Designing a minibinder against Sigma-W factor

The target is Sigma-W factor from Burkholderiales, possibly just one domain of it.

Target sequence: MEGNPDERPDRAAMRTELRTLMEACIDALPEAFRTVFMLRAVEEMSVEEVSVALGLPEATVRTRFFRARGLLREGLARDIDHAMADAFSFDGARCDRIVAGVMARLASHDGAVGP

Starting binder: PSAEELEKKVKEMIEKYVKEKLEKGEISEEEAEELKEKLYNPLIFFIDNSYLSGKVSEEALKLLRLLAIIFQ

Computed backbone of the complex, before any changes:
Amino acid sequence: MEGNPDERPDRAAMRTELRTLMEACIDALPEAFRTVFMLRAVEEMSVEEVSVALGLPEATVRTRFFRARGLLREGLARDIDHAMADAFSFDGARCDRIVAGVMARLASHDGAVGP
Amino acid sequence: PSAEELEKKVKEMIEKYVKEKLEKGEISEEEAEELKEKLYNPLIFFIDNSYLSGKVSEEALKLLRLLAIIFQ
Repeated sequence: MEGNPDERPDRAAMRTELRTLMEACIDALPEAFRTVFMLRAVEEMSVEEVSVALGLPEATVRTRFFRARGLLREGLARDIDHAMADAFSFDGARCDRIVAGVMARLASHDGAVGP
Repeated sequence: PSAEELEKKVKEMIEKYVKEKLEKGEISEEEAEELKEKLYNPLIFFIDNSYLSGKVSEEALKLLRLLAIIFQ
């Protein structure tokens, strides 16, 4: 019955894990760097447009974008192995490490303990 | 740009990133190979999944585009 080549469930899970990891890395950026990164990379605004929108010198926009990318590269390099390993295996220790990182971020926001 | 073109660009930029860290003495040659493999395998797997489906979702293209930017 499984002859559908569109997208296997394990690969759909891996896409979701990569997206989740990237979102987490972006959320971990200092706000000033995250804002510039989102406007430049996601909203595709020019340096000039971001400079006007945020009231920052163009040089500052360029520097923050450069530094944001560096921080994201390091975050991805640190965590991508664990994210992909979880998709292929049920390694409780690695899952616990990822969960602990998420819980630490949630605890810093107060009242994020939920369901 | 096609997903294949984005994949090639991302791979080239990962190699440049790893090479720069090696040249700065931040990692050893062994660590450089480990880092390349650590970054390549998940990305190649993700891209292969997109191509095998015969359709590349907007989400997959967005993720590939962000990766190319991050490693630029």

Every structure and outcome here is a computer prediction, with nothing measured in a laboratory.

Q: What happens with arginine in place of the binder's Phe45 and leucine in place of Phe71?

A: The pair is computed to be unfavorable, so the starting design remains the parent, the best so far, on which each round builds. Aromatic rings leave the binder's second and third helices, but neither design settles reliably on the target, so contacts cannot explain the result.

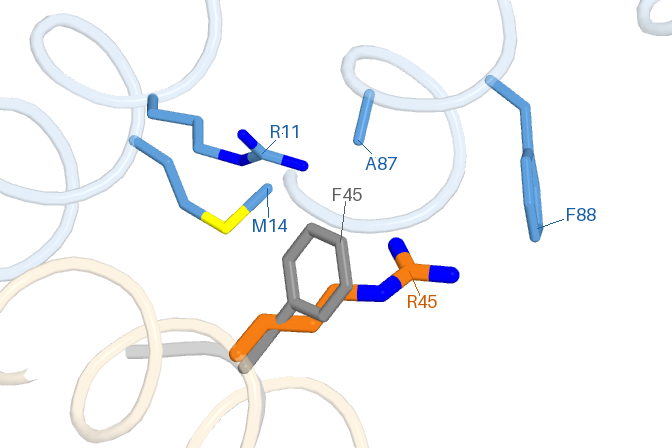
Arginine in place of binder Phe45 near target Arg11 and Met14, with the old side chain gray, the new one orange and target residues blue. Each close-up shows one of several predicted models, with close polar atoms joined by dashes; only those that persist from model to model count as bonds in the text.

Q: What about leucine in place of Asn49, alanine in place of Ile70 and asparagine in place of Gln72?

A: These are computed to be unfavorable and are dropped. Two binder loop residues change and the third helix loses hydrophobic bulk, but again there is no dependable placement to interpret.

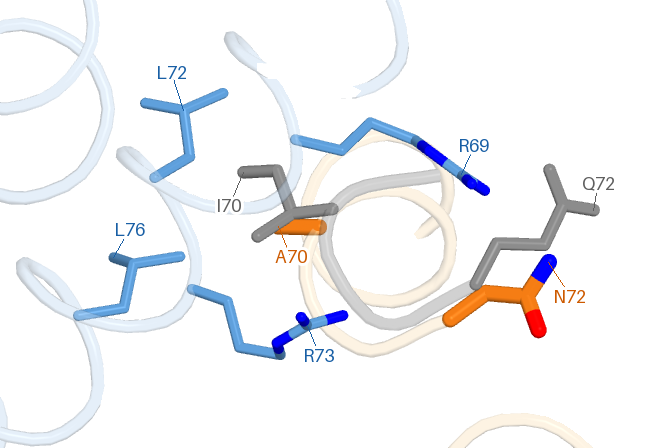
Alanine in place of binder Ile70 and asparagine in place of Gln72, with target Arg69, Leu72, Arg73 and Leu76.

Q: How does the binder fare with phenylalanine in place of Tyr17 and isoleucine in place of Leu52?

A: This round is computed to be favorable and supplies the new parent. The binder now takes a definite position, with Phe17 in its first helix against target Arg73 and loop residue Ile52 against target Arg11. Arginine's long stem offers a surface for nonpolar side chains, which may help either replacement.

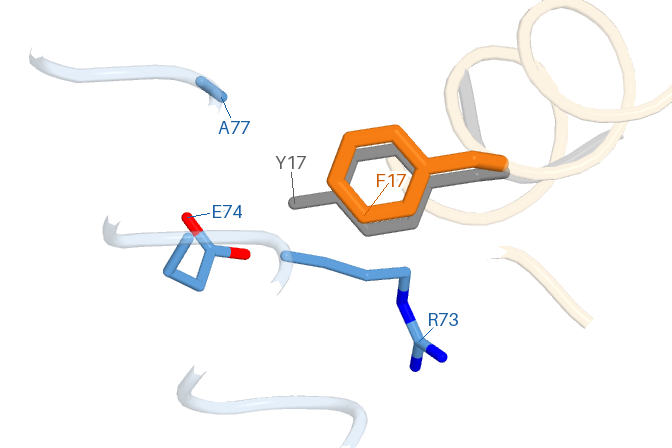
Phenylalanine in place of binder Tyr17, with target Arg73, Glu74 and Ala77.

Q: And glutamine in place of Ser53, with methionine in place of Leu63?

A: The combination is computed to be unfavorable, and the parent stays. Binder Ser53 only grazes target Arg11, while Leu63 in the third helix rests on target Leu18 and Arg19. The variant has no reliable placement, perhaps because flexible methionine fits there less snugly, though glutamine could also be responsible.

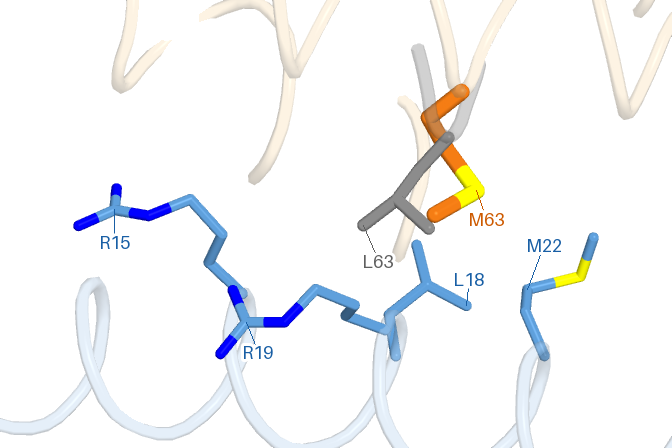
Methionine in place of binder Leu63, with target Arg15, Leu18, Arg19 and Met22.

Q: What comes of leucine in place of Phe46 and glycine in place of Tyr51?

A: Together they are computed to be favorable, and both carry forward. In the binder's second helix, Leu46 keeps phenylalanine's contacts with target Arg15 and Leu18 but gives up Met14. Loop position 51 has no lasting contact either way.

The binder also shifts. Its Pro42 reaches target Leu18, its Leu43 leaves target Ile80, and its Lys38 loses hydrogen bonds to the backbone of target Ala77 and Arg78. A smaller side chain or a more flexible loop may allow better seating.

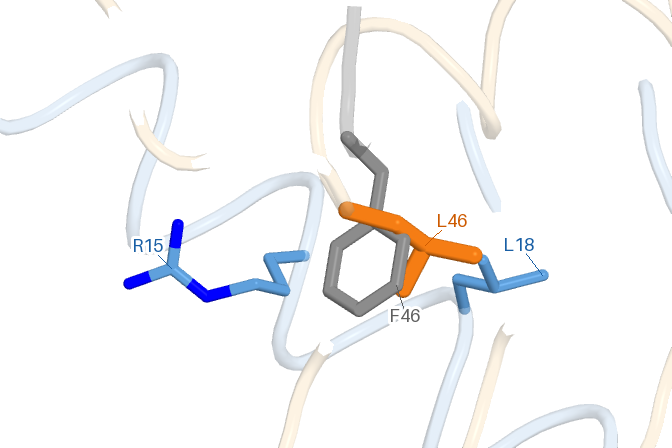
Leucine in place of binder Phe46, with target Arg15 and Leu18.

Q: What does glutamate in place of Arg65 do alongside glutamine in place of Leu67?

A: The pair is computed to be strongly unfavorable and is discarded. In the parent's third helix, Arg65 forms a salt bridge with target Glu44, and Leu67 lies against target Met22. The variant lacks a clear position, plausibly because it brings like charges together and offers methionine a polar neighbor.

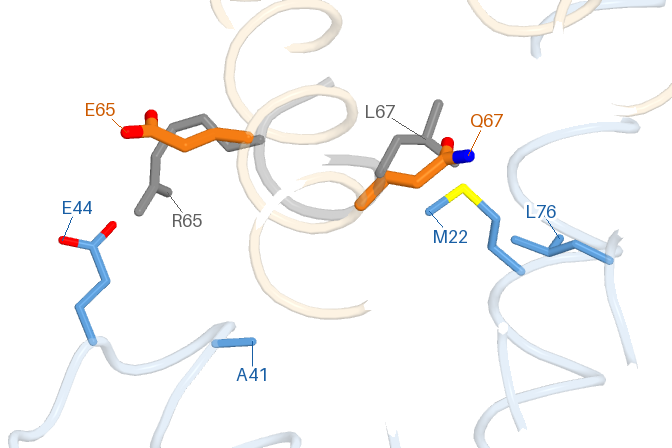
Glutamate in place of binder Arg65 and glutamine in place of Leu67, with target Met22 and Glu44.

Q: Suppose the binder takes isoleucine in place of Leu46, tryptophan in place of Arg65 and glutamate in place of Leu67?

A: The computed effect is very unfavorable, leaving the parent as it is. No convincing placement survives. Tryptophan cannot form the salt bridge with target Glu44, glutamate puts a charge by target Met22, and isoleucine reshapes the contact with target Arg15 and Leu18. Any of these could contribute.

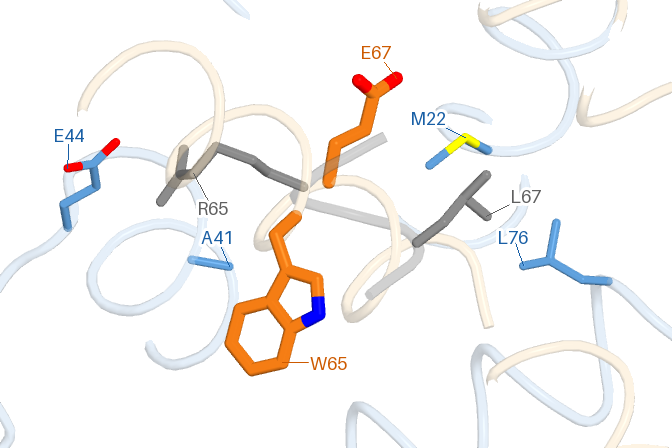
Tryptophan in place of binder Arg65 and glutamate in place of Leu67, with target Met22 and Glu44.

Q: What follows from phenylalanine in place of Leu39 and alanine in place of Phe71?

A: These too are computed to be strongly unfavorable and are not kept. The parent's Leu39, in the second helix, meets target Ile80, and its Phe71 covers target Arg73 and Leu76. Crowding at the first site or an unfilled space at the second might explain why the binder's position becomes uncertain.

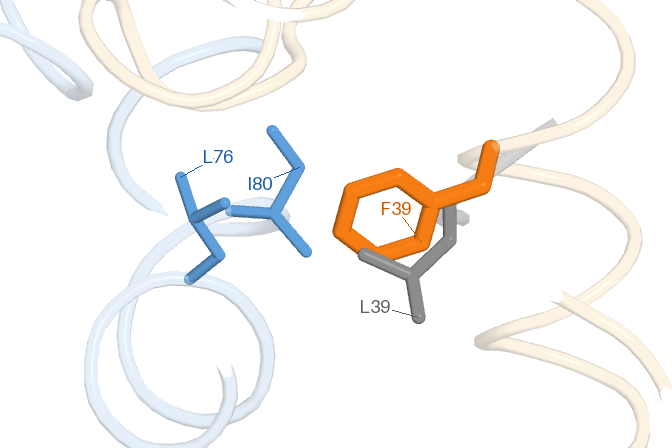
Phenylalanine in place of binder Leu39, with target Leu76 and Ile80.

Q: How about isoleucine in place of Leu39 and lysine in place of Phe45?

A: The round is computed to be highly unfavorable, so the parent stands. Its Phe45 lies across target Arg11 and Met14, whereas the variant cannot be placed reliably. Lysine removes a flat ring and brings positive charge near arginine, a likely mismatch, although isoleucine may also disturb the contact with target Ile80.

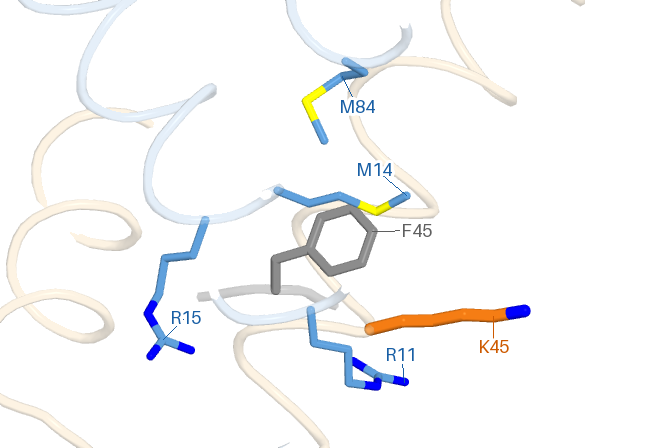
Lysine in place of binder Phe45, with target Arg11, Met14, Arg15 and Met84.

Q: What is the effect of glutamate in place of Lys21 and leucine in place of Phe45?

A: It is computed to be strongly unfavorable, and neither is retained. The parent's Lys21, in the first helix, makes a salt bridge with target Glu74, which glutamate would repel. Leucine is hydrophobic but offers target Arg11 and Met14 no ring. Either change could account for the loss of a defined position.

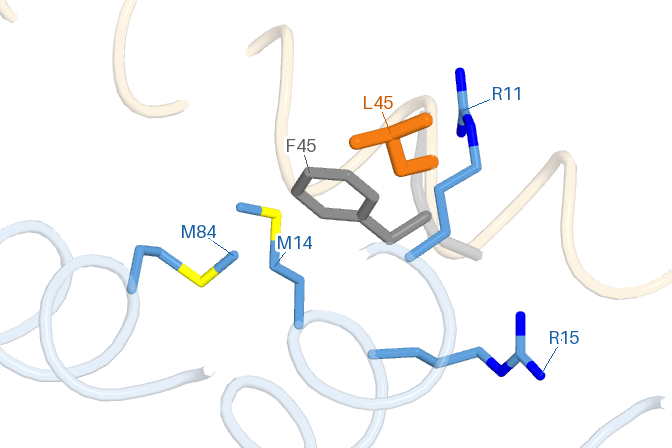
Leucine in place of binder Phe45, with target Arg11, Met14, Arg15 and Met84.

Q: What does threonine in place of Phe71 do alone?

A: This replacement is computed to be very unfavorable and is set aside. By itself it leaves the binder without a dependable placement. Small, polar threonine presumably cannot cover target Arg73 and Leu76 as the ring does, consistent with the earlier rounds containing leucine or alanine here.

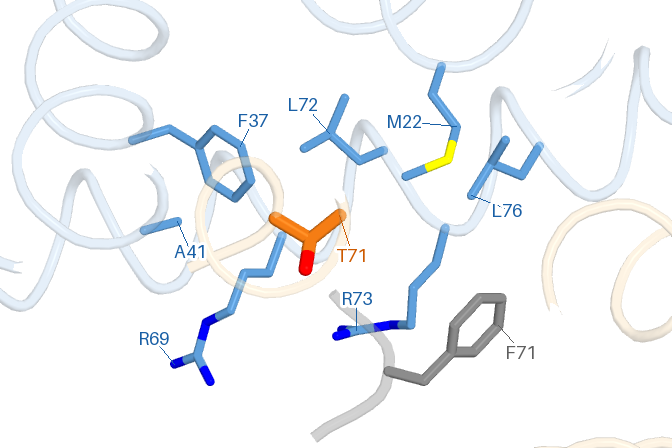
Threonine in place of binder Phe71, with target residues including Arg73 and Leu76.

Q: And methionine in place of Leu39, with valine in place of Leu67?

A: The two are computed to be unfavorable, so the parent is unchanged. Binder Met39 still meets target Ile80, but the shorter Val67 only brushes target Met22. Binder Ile70 picks up Met22, while Pro42 loses target Leu18. Staying nonpolar may preserve the placement without matching leucine's fit.

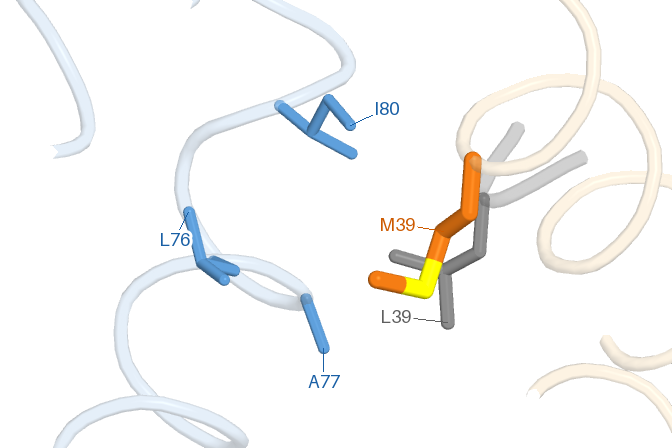
Methionine in place of binder Leu39, with target Leu76, Ala77 and Ile80.

Q: What results from isoleucine in place of Lys38 and serine in place of Lys55?

A: The result is computed to be strongly unfavorable, and both are dropped. The parent's Lys38, in the second helix, lies along target Ile80 and forms a salt bridge with Asp81, while its loop residue Lys55 has no consistent partner. Losing that bridge is the likelier, though unproven, reason the placement becomes unreliable.

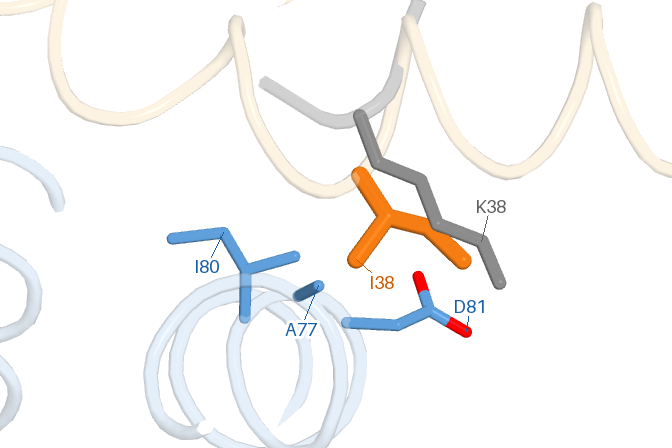
Isoleucine in place of binder Lys38, with target Ala77, Ile80 and Asp81.

Q: How do asparagine in place of Asp48 and aspartate in place of Phe71 fare?

A: They are computed to be highly unfavorable and go no further. The parent's loop residue Asp48 hydrogen-bonds to target Asn4, and the variant has no clear position. Aspartate might seem to suit target Arg73, but the threonine result suggests that losing the ring over Arg73 and Leu76 is costly enough.

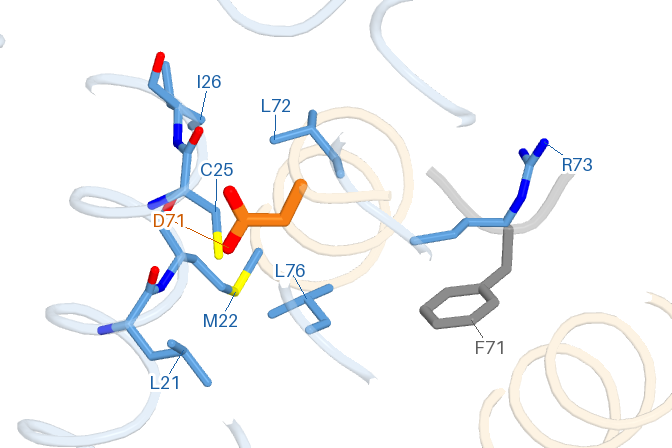
Aspartate in place of binder Phe71, with target residues including Leu72, Arg73 and Leu76.

Q: What happens with tyrosine in place of Phe45?

A: The replacement is computed to be favorable and becomes part of the parent. Binder Tyr45 keeps the ring against target Arg11 and Met14 and adds a backbone hydrogen bond to target Arg15. Unlike arginine, lysine and leucine, it preserves an aromatic face, and its hydroxyl may suit these partly polar surroundings.

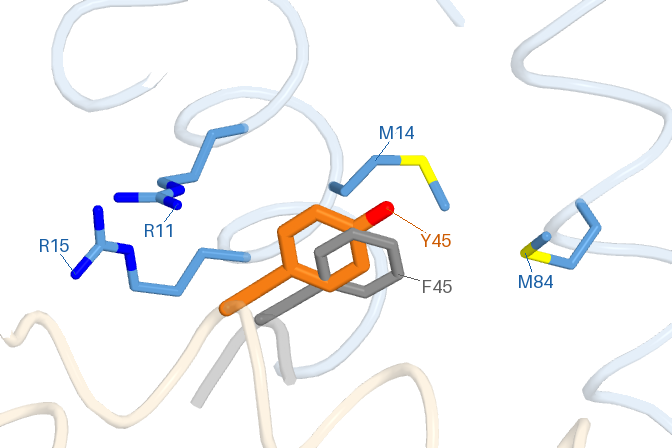
Tyrosine in place of binder Phe45, with target Arg11, Met14, Arg15 and Met84.

Q: What about alanine in place of Pro42, proline in place of Asn49 and leucine in place of Ile52?

A: The trio is computed to be strongly unfavorable, and the parent stays. Binder Ala42 keeps proline's contact with target Leu18 but loses Ile80, and binder Phe71 comes off target Leu76. In the binder's loop, Pro49 gains target Arg11, and Leu52 meets target Asn4 and Glu7 where isoleucine skimmed Asp6 and Glu7. These additions apparently do not offset the lost hydrophobic packing.

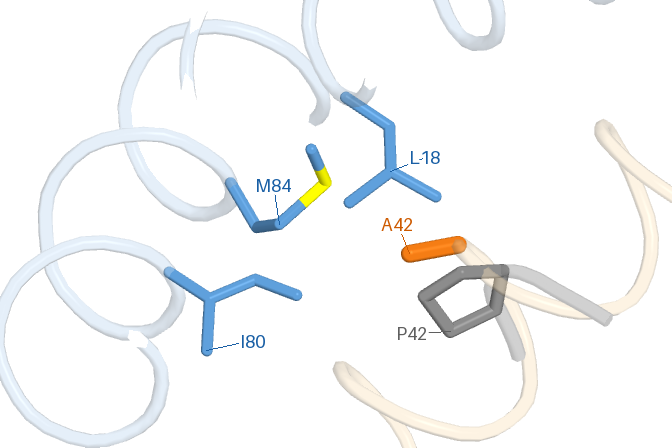
Alanine in place of binder Pro42, with target Leu18, Ile80 and Met84.

Q: What comes of glycine in place of Met13, serine in place of Ile47 and leucine in place of Ile52?

A: This set is computed to be strongly favorable and is kept. Binder positions 13 and 47, in the first and second helices, make no lasting target contact before or after, and Leu52 just grazes target Asp6. Binder Ile70 gains target Met22 as Leu66 leaves it. The contacts do not explain so large a gain, and no single replacement can take the credit.

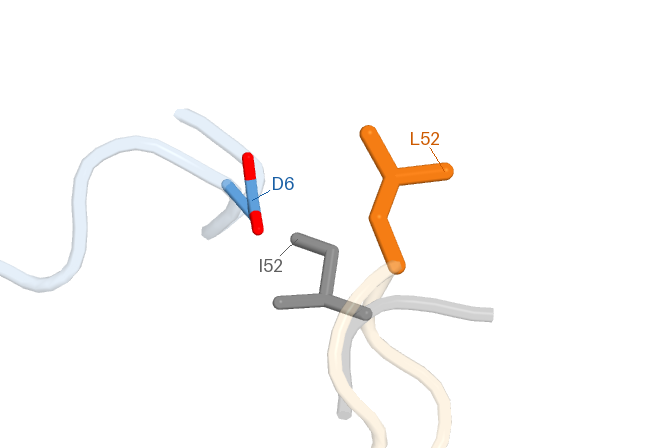
Leucine in place of binder Ile52, with target Asp6.

That design is the best overall, computed to be far more favorable than the start and with a confidently predicted interface. It carries Gly13, Phe17, Tyr45, Leu46, Ser47 and Gly51, with position 52 back to its original leucine.

Final binder: PSAEELEKKVKEGIEKFVKEKLEKGEISEEEAEELKEKLYNPLIYLSDNSGLSGKVSEEALKLLRLLAIIFQ

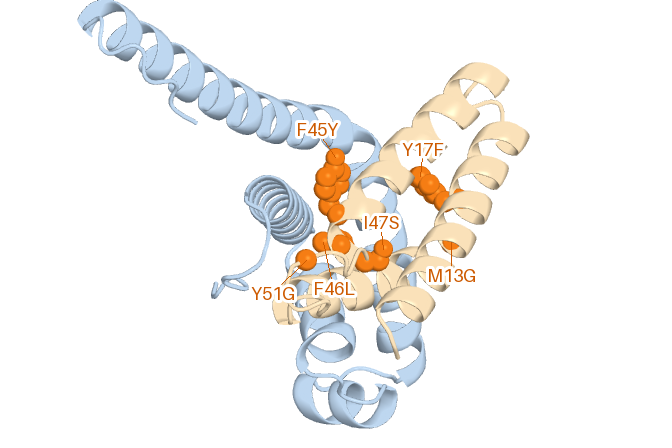
The final complex, with the target pale blue, the binder pale orange and side chains that differ from the start as orange spheres.

Q: What does this target want from a binder?

A: The predictions favor nonpolar side chains along the target's helices. The clearest evidence is for phenylalanine at binder position 71, over target Arg73 and Leu76, and tyrosine at 45, over target Arg11 and Met14. Grouped replacements also support binder Phe17 on target Arg73, Leu39 on Ile80, Pro42 between Leu18 and Ile80, Leu46 and Leu63 by Arg15, and Leu67 on Met22. Binder Ile70 spans target Met22, Phe37, Leu72, Arg73 and Leu76.

Around this packing, the predictions favor positive side chains facing the target's acids: binder Lys21 with Glu74, Lys38 with Asp81 and Arg65 with Glu44. They argue against removing or reversing those charges, giving up the rings at binder positions 45 and 71, or putting shorter or polar side chains at 67.